Engineer: The target is RNA-binding protein KhpA from Lentisphaerota: MKFFGAGSEKTEEKASAPSHEASGNAGRPVSVKDLEGFVDYVVKALVDYPDEVQVTTKTEGDDKVIWITCKKEDTGKIIGKKGKTIIALRALVAGAAGRMQNRVKVEVAD

The starting nanobody, numbered sequentially along its chain, is: EVQLVESGGGVVQPGGSLRLSCAASGFTFSDHQMSWVRQAPGKGPEWVSWISPGGGFDFYADSVKGRFTISRDNSKNTLYLQMNSLRPEDTALYYCARDRGPGGGLRYSYSSQGTLVTVSS

Folding the sequences together gives this model.
Amino acid sequence: MKFFGAGSEKTEEKASAPSHEASGNAGRPVSVKDLEGFVDYVVKALVDYPDEVQVTTKTEGDDKVIWITCKKEDTGKIIGKKGKTIIALRALVAGAAGRMQNRVKVEVAD
Amino acid sequence: EVQLVESGGGVVQPGGSLRLSCAASGFTFSDHQMSWVRQAPGKGPEWVSWISPGGGFDFYADSVKGRFTISRDNSKNTLYLQMNSLRPEDTALYYCARDRGPGGGLRYSYSSQGTLVTVSS
């Protein structure tokens, strides 16, 4: 068994578009686990300490909340200037969630 | 033991198609995001594609976008790569891997030697 660290692309990864935007995923609804995976991938590409990132989902009332935990120094990289990055991430998650029964939110934990 | 076993490689002409399979065992396959990674002769590993645990999201390297399709069947613990319009530069050993995400320490976990794809006339 071998491990490679060289295959990752921190930038852009051509991964800026979620799979539902590709329209090729006929008949497969997006799950909460898929949304967690999407958020996890994107956040790890944005931060300086990706090994410190944890992404978990909790039910809070009628909402599913995807919680991002990271090193304090990386919080600003996830939020972005004037909050633009976290706003974009929330918009993508909301769009990908479609008509899921619960609303899906994204939050950065203290 | 975690096992990932690739199959479906072979020799094809340019413009041809192949479908790779990766049989997974020893872990809860449906909980893991997965990737295909390839290594051409004399080159380092190159990420090819990624798929989320439920299959709802997928990403592709620019070099394969529009030609390759990643998919998974969680009921069969199997990952797939459909490769169309194959080119000589797609010649490589192809591995499936559990993907820990970009940027950190060891991103990929492999357990086998991959499956060889050769594209030549």
């Amino acid at each position: 068994m071998k491990f490679f660290g060289a295959g990752s692309e921190k930038t852009e990864e051509k991964a800026s578009a979620p799979s539902h935007e590709a329209s090729g995923n006929a008949g497969r609804p997006v799950s909460v686990k898929d949304l967690e995976g999407f958020v996890d991938y994107v956040v790890k590409a944005l931060v300086d300490y990706p090994d410190e990132v944890q992404v978990t989902t909790k039910t809070e009332g009628d909402d599913k909340v995807i919680w991002i935990t990271c090193k304090k120094e990386d919080t600003g990289k996830i939020i972005g200037k004037k909050g633009k990055t976290i706003i974009a991430l929330r918009a993508l998650v909301a769009g990908a969630a479609g008509r899921m029964q619960n609303r899906v939110k994204v939050e950065v934990a203290d | 033991e975690v096992q990932l076993v690739e199959s479906g490689g072979g020799v094809v002409q340019p413009g041809g198609s192949l479908r790779l399979s990766c049989a997974a065992s020893g872990f809860t396959f449906s909980d893991h995001q997965m990737s295909w990674v390839r290594q051409a002769p004399g080159k380092g590993p190159e990420w090819v594609s990624w798929i989320s645990p439920g299959g709802g999201f997928d990403f592709y390297a620019d070099s394969v976008k529009g030609r390759f399709t990643i998919s998974r069947d969680n009921s069969k613990n199997t990952l797939y790569l459909q490769m169309n319009s194959l080119r000589p530069e797609d010649t490589a050993l192809y591995y499936c891997a559990r993907d820990r995400g970009p940027g950190g320490g060891l991103r990929y976990s492999y357990s086998s030697q991959g499956t060889l794809v050769t594209v030549s006339s």

Analyst: All structures and binding outcomes here are computed predictions, not measurements.

Engineer: What is the expected binding outcome of G54E, in the binder's CDR2?

Analyst: Probably improved binding. The glycine offers only a backbone hydrogen bond to target D34. Glutamate keeps it, adds a hydrogen bond to target S31, and lies against target K33, forming a salt bridge. The pose shifts, and these gains seem to outweigh the like charge of D34 nearby. G54E enters the running best.

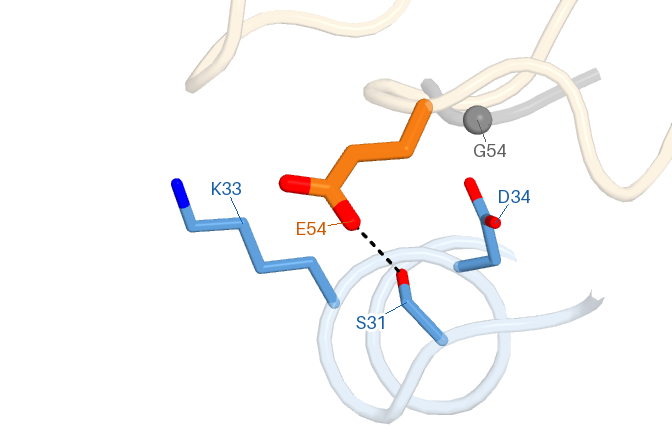
G54E with target S31, K33 and D34, showing the old side chain in gray, the new in orange and target residues in blue. Here and below, any dashes link polar atoms that lie close in one sampled model; the text counts only contacts that most of the models share.

Engineer: How does G55E, next door, change affinity for the target?

Analyst: It probably lowers it sharply. Binder G55 hydrogen-bonds through its backbone to target R28 and D34, whereas the variant cannot be placed reliably. This turn may lack room for a side chain, or may not tolerate another acid near D34. Glycine stays.

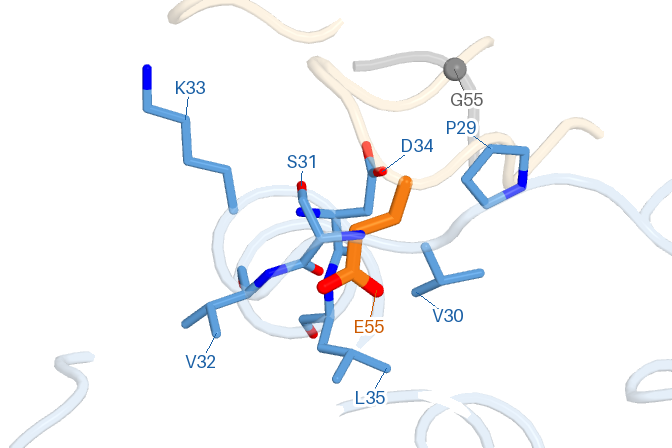
G55E overlaid on the earlier pose, with target residues P29 through L35.

Engineer: If we introduce R107Q, should we expect the binder to improve?

Analyst: No, expect a decline. Binder R107 rests against target Y41 and hydrogen-bonds to it, while glutamine finds no lasting partner in the shifted pose. Arginine's reach and flat guanidinium group plausibly suit the tyrosine better, so the running best keeps it.

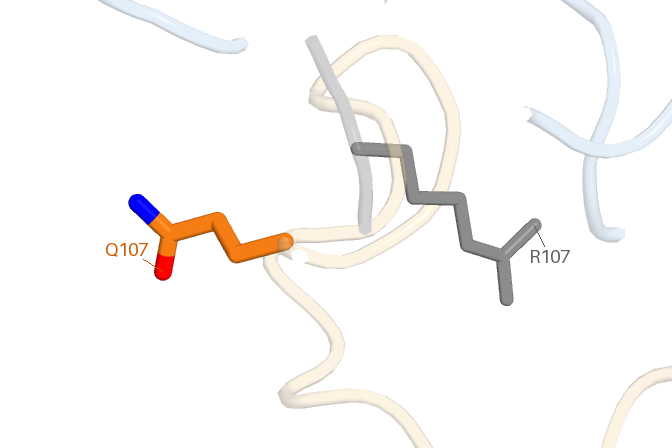
R107Q, with no target residue near enough to be drawn.

Engineer: Can the neighboring substitution L106R be regarded as beneficial for engagement of the target?

Analyst: No, it is predicted to be inconsequential. The pose moves, but neither leucine nor arginine holds a consistent contact with the target, which may be why the added charge matters so little. It is not carried forward.

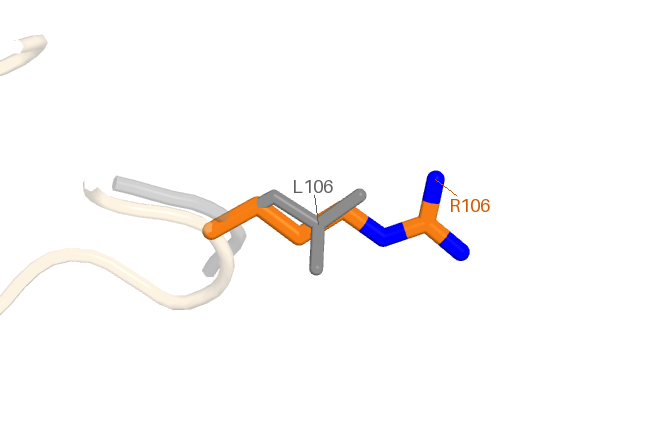
L106R, with no target residue within drawing range.

Engineer: Explain how Q33D, in CDR1, changes binding to the target.

Analyst: It is expected to erode binding severely. Binder Q33 only grazes target G37, D40 and Y41, yet with aspartate no dependable binding arrangement emerges. A likely cause is repulsion from target D40, which a neutral amide avoids. Glutamine remains.

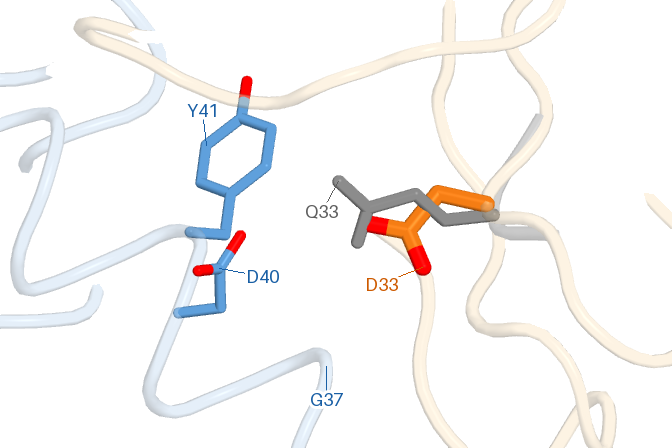
Q33D overlaid on the earlier pose, with target G37, D40 and Y41.

Engineer: What is the expected binding outcome of G103L+L106M+Y110I?

Analyst: Probably diminished binding. Leucine at binder position 103 settles against target P50, which the glycine only brushes, while positions 106 and 110 have no stable target contact before or after. The pose shifts, but these contacts don't explain the decline. All three substitutions are dropped.

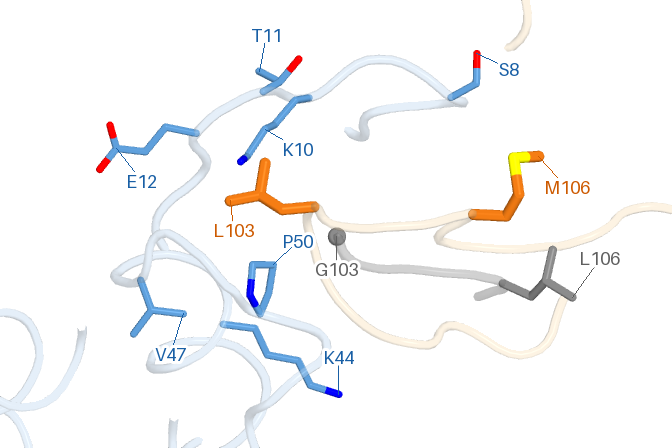
G103L and L106M, with target residues including K44, V47 and P50.

Engineer: How does F57K+P102F change affinity for the target?

Analyst: It probably lowers it greatly. Binder F57, in CDR2, nestles among target V30, D34, L35, F38 and A96, and binder P102 fits against target Y41, K44 and A45. The variant has no trustworthy placement. Lysine would bring charge into a mostly hydrophobic patch, and phenylalanine would replace a compact, rigid ring with a bulky one. Either could be responsible, and neither is kept.

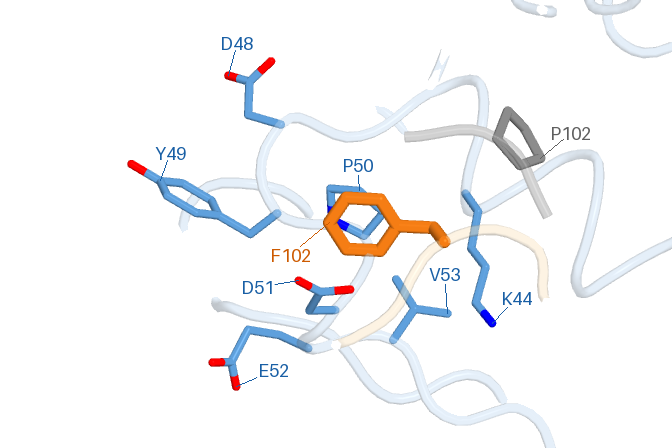
P102F overlaid on the earlier pose, with target K44 and D48 through V53.

Engineer: If we introduce G56Y+D58T in CDR2, should we expect the binder to improve?

Analyst: Yes, improvement is expected. Tyrosine retains the glycine's backbone hydrogen bond to target D34 and lays its side chain against target V30, D34 and A96. Threonine gives up binder D58's salt bridge with target R28, and the pose shifts. The added packing may outweigh that loss, though this trial cannot separate the substitutions. Both join G54E in the running best.

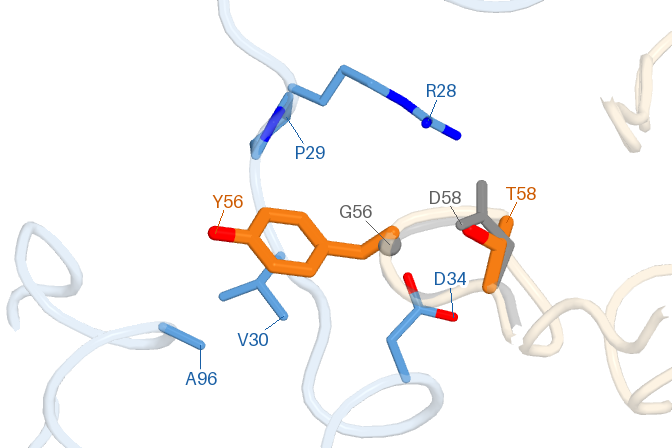
G56Y+D58T with target R28, P29, V30, D34 and A96.

Engineer: Can D31W+E54T+G101T be regarded as beneficial for engagement of the target?

Analyst: No, it is predicted to be highly detrimental. Binder D31, in CDR1, and E54 both form salt bridges with target K33, while binder G101 skims target K44. The variant settles into no convincing pose. Removing both acids around K33 is a plausible cause, although a branched side chain at 101 could also interfere. The running best stands.

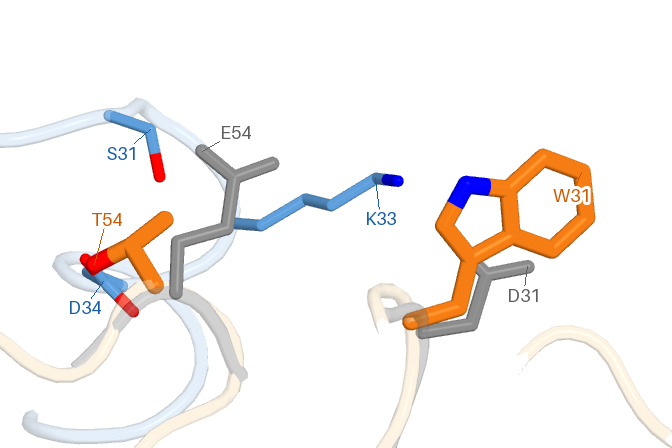
E54T and D31W overlaid on the earlier pose, with target S31, K33 and D34.

Engineer: Explain briefly how Y56G+R100A+P102R changes binding to the target.

Analyst: It erodes predicted binding heavily. Binder position 56 loses its side-chain packing, position 100 loses its backbone hydrogen bond to target K44, and R102 only glances off target K44 and D51, whereas proline fits against target Y41, K44 and A45. As the pose shifts, binder G105 also loses its backbone hydrogen bond to target D51. These losses cannot be ranked individually, and the set is discarded.

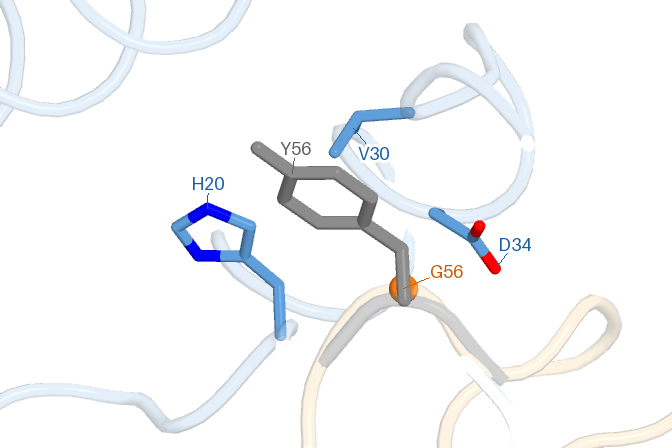
Y56G with target H20, V30 and D34.

Engineer: What is the expected binding outcome of E54K+Y56G+G103S?

Analyst: Probably much diminished binding, with no reliable pose. Lysine at binder position 54 would face its former salt-bridge partner, target K33, with a like charge, and Y56G removes the ring lying against target V30 and A96. Binder G103 has only a faint contact with target P50 to lose. The first two look the likelier causes, but that is inference. None is kept.

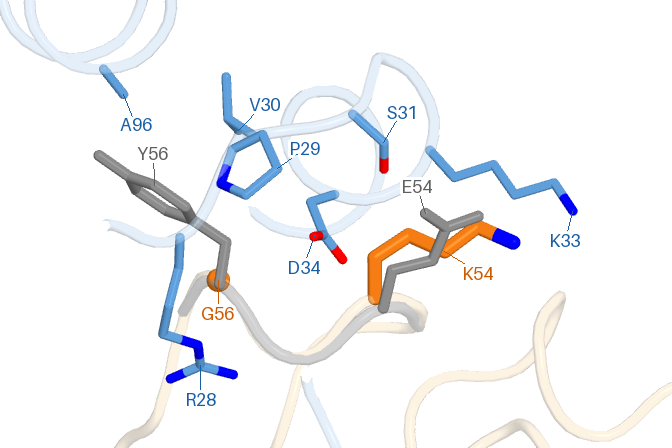
Y56G and E54K overlaid on the earlier pose, with target residues including V30, K33, D34 and A96.

Engineer: How does S52T, in CDR2, change affinity for the target?

Analyst: It probably leaves it unchanged. Serine and threonine both sit against target D34 and hydrogen-bond to it, so the shared hydroxyl seems to be what counts. The shifted pose relieves the like-charge approach of binder E54 to D34 but loses the bond from binder G105 to target D51, changes that may cancel. Serine stays.

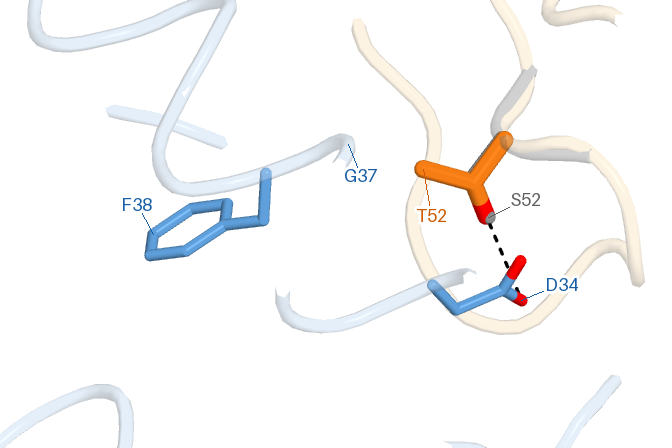
S52T with target D34, G37 and F38.

Engineer: If we introduce G103Y, should we expect the binder to improve?

Analyst: No, expect a steep decline. Glycine lightly meets target P50, and tyrosine, despite its size, makes only marginal contact with target K44, P50 and D51. The pose shifts and binder E54 loses its like-charge approach to target D34, so the contacts hardly explain the drop. Perhaps this glycine-rich stretch accommodates bulk poorly, which would also fit the trial containing G103L. Glycine is retained.

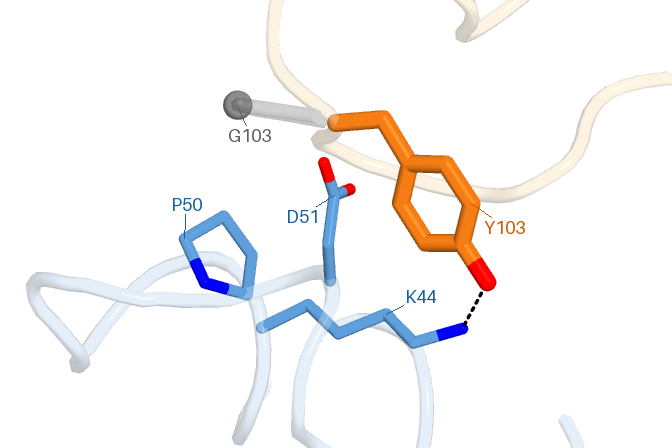
G103Y with target K44, P50 and D51.

Engineer: Can W50V+P53K+F59Y, all in CDR2, be regarded as beneficial for engagement of the target?

Analyst: No, it is predicted to be very detrimental. Binder W50 covers target G37 and Y41, binder P53 leans on target K33, and binder F59 meets target F38 and Y41. The variant has no credible docking position. Valine removes aromatic surface, lysine brings positive charge toward K33, and tyrosine adds a hydroxyl that may be hard to bury. Any could contribute, and the running best is unchanged.

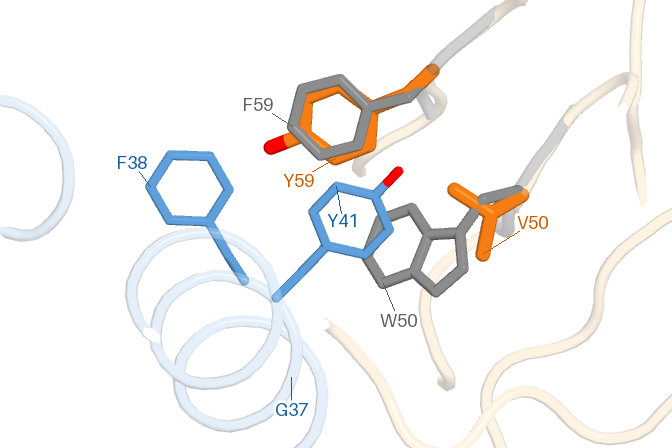
F59Y and W50V overlaid on the earlier pose, with target G37, F38 and Y41.

Engineer: Explain how G55Y+Y56E+R100N changes binding to the target.

Analyst: It is expected to erode binding badly. In the running best, binder G55 and Y56 make backbone hydrogen bonds to target D34, as binder R100 does to target K44. The variant's placement is uncertain. As with G55E, it replaces that glycine and adds an acid near D34, but it also removes the ring at 56, so no single cause stands out. The set is left behind.

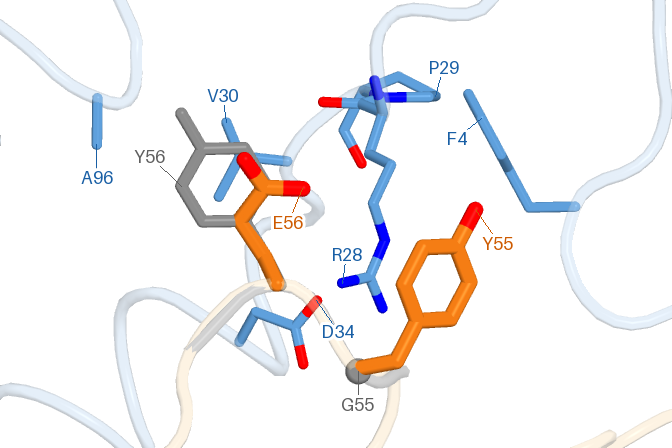
Y56E and G55Y overlaid on the earlier pose, with target residues including R28, V30, D34 and A96.

Engineer: What is the expected binding outcome of H32Y+P53S+Y108F?

Analyst: Probably improved binding. Binder S53 keeps proline's contact with target K33 and adds a backbone hydrogen bond to target D34, plausibly through the amide hydrogen that proline lacks. Binder position 32, in CDR1, still has no persistent partner, and F108 just reaches target F3 and F4. The shifted pose brings binder E54 against D34 and binder D62 near the like charge of target E12. The new bond is an attractive explanation, but it is not isolated. All three enter the running best.

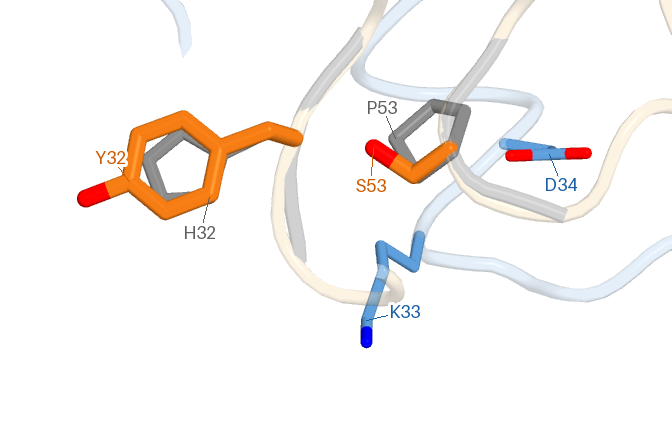
P53S and H32Y with target K33 and D34.

Engineer: How does Y56G alone change affinity for the target?

Analyst: It probably lowers it. Binder Y56 now lies against target N25, V30, D34 and A96 and hydrogen-bonds to the backbone of A96. Glycine preserves only the backbone bond to D34, and binder E54 loses its packing against that residue as the pose moves. This isolates position 56 and suggests that its side chain contributes. Tyrosine stays.

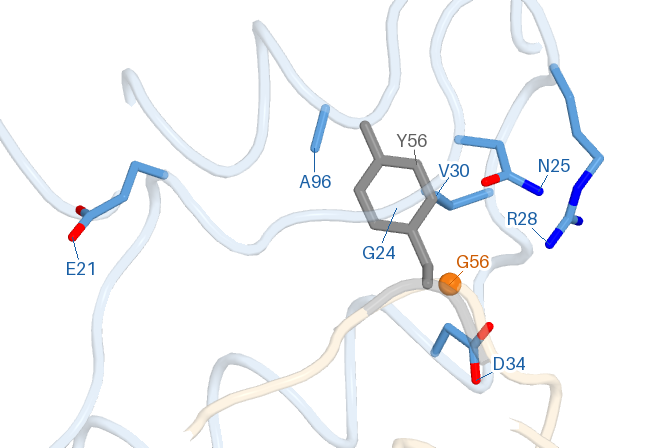
Y56G with target residues including N25, V30, D34 and A96.

Engineer: If we introduce Y56A+G103S+L106R, should we expect the binder to improve?

Analyst: No, expect no meaningful change. In the shifted pose, binder A56 still meets target V30 and D34 and keeps its backbone bond. Binder S103 gains a hydrogen bond to target D51, while R106 loses leucine's faint contact with target F4, G5 and A6. Alanine may supply enough packing, or serine may compensate for the missing ring. The running best is kept.

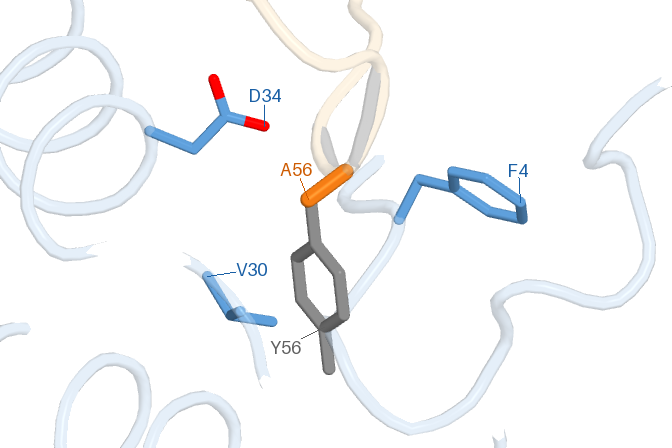
Y56A with target F4, V30 and D34.

Engineer: Which design is best overall?

Analyst: The one carrying H32Y+P53S+G54E+G56Y+D58T+Y108F. It is predicted to bind far better than the start, with moderate confidence in its interface. Its sequence is: EVQLVESGGGVVQPGGSLRLSCAASGFTFSDYQMSWVRQAPGKGPEWVSWISSEGYFTFYADSVKGRFTISRDNSKNTLYLQMNSLRPEDTALYYCARDRGPGGGLRFSYSSQGTLVTVSS

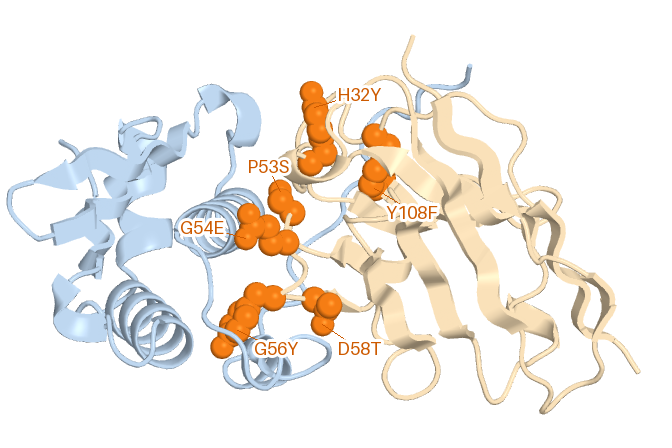
The final complex, with the target pale blue, the binder pale orange and side chains that differ from the start as orange spheres.

Engineer: What does this target want from a binder?

Analyst: The predictions favor a CDR2 that surrounds target D34 with hydrogen bonds, from a small hydroxyl side chain at binder position 52 and the backbone of positions 53 to 56. They favor acids at binder positions 31 and 54 facing target K33, with direct evidence for 54, along with glycine at 55 and tyrosine over glycine at 56.

Binder aromatics W50, F57 and F59 cover the surface around target V30, L35, F38, Y41 and A96, while binder P102 and the backbone of R100 hold the region around target K44, although these positions change only in combinations. Arginine is favored over glutamine at binder position 107, but its partner in the final pose is target E9 rather than Y41. That pose also sets binder Q39, P45 and residues 109 to 111 against the target's N-terminal tail, contacts whose value no trial isolates.

The predictions disfavor acids at binder positions 33 and 55, near target D40 and D34, a bulky side chain at 103, and combinations that strip away the aromatic packing or the acidic partners of target K33.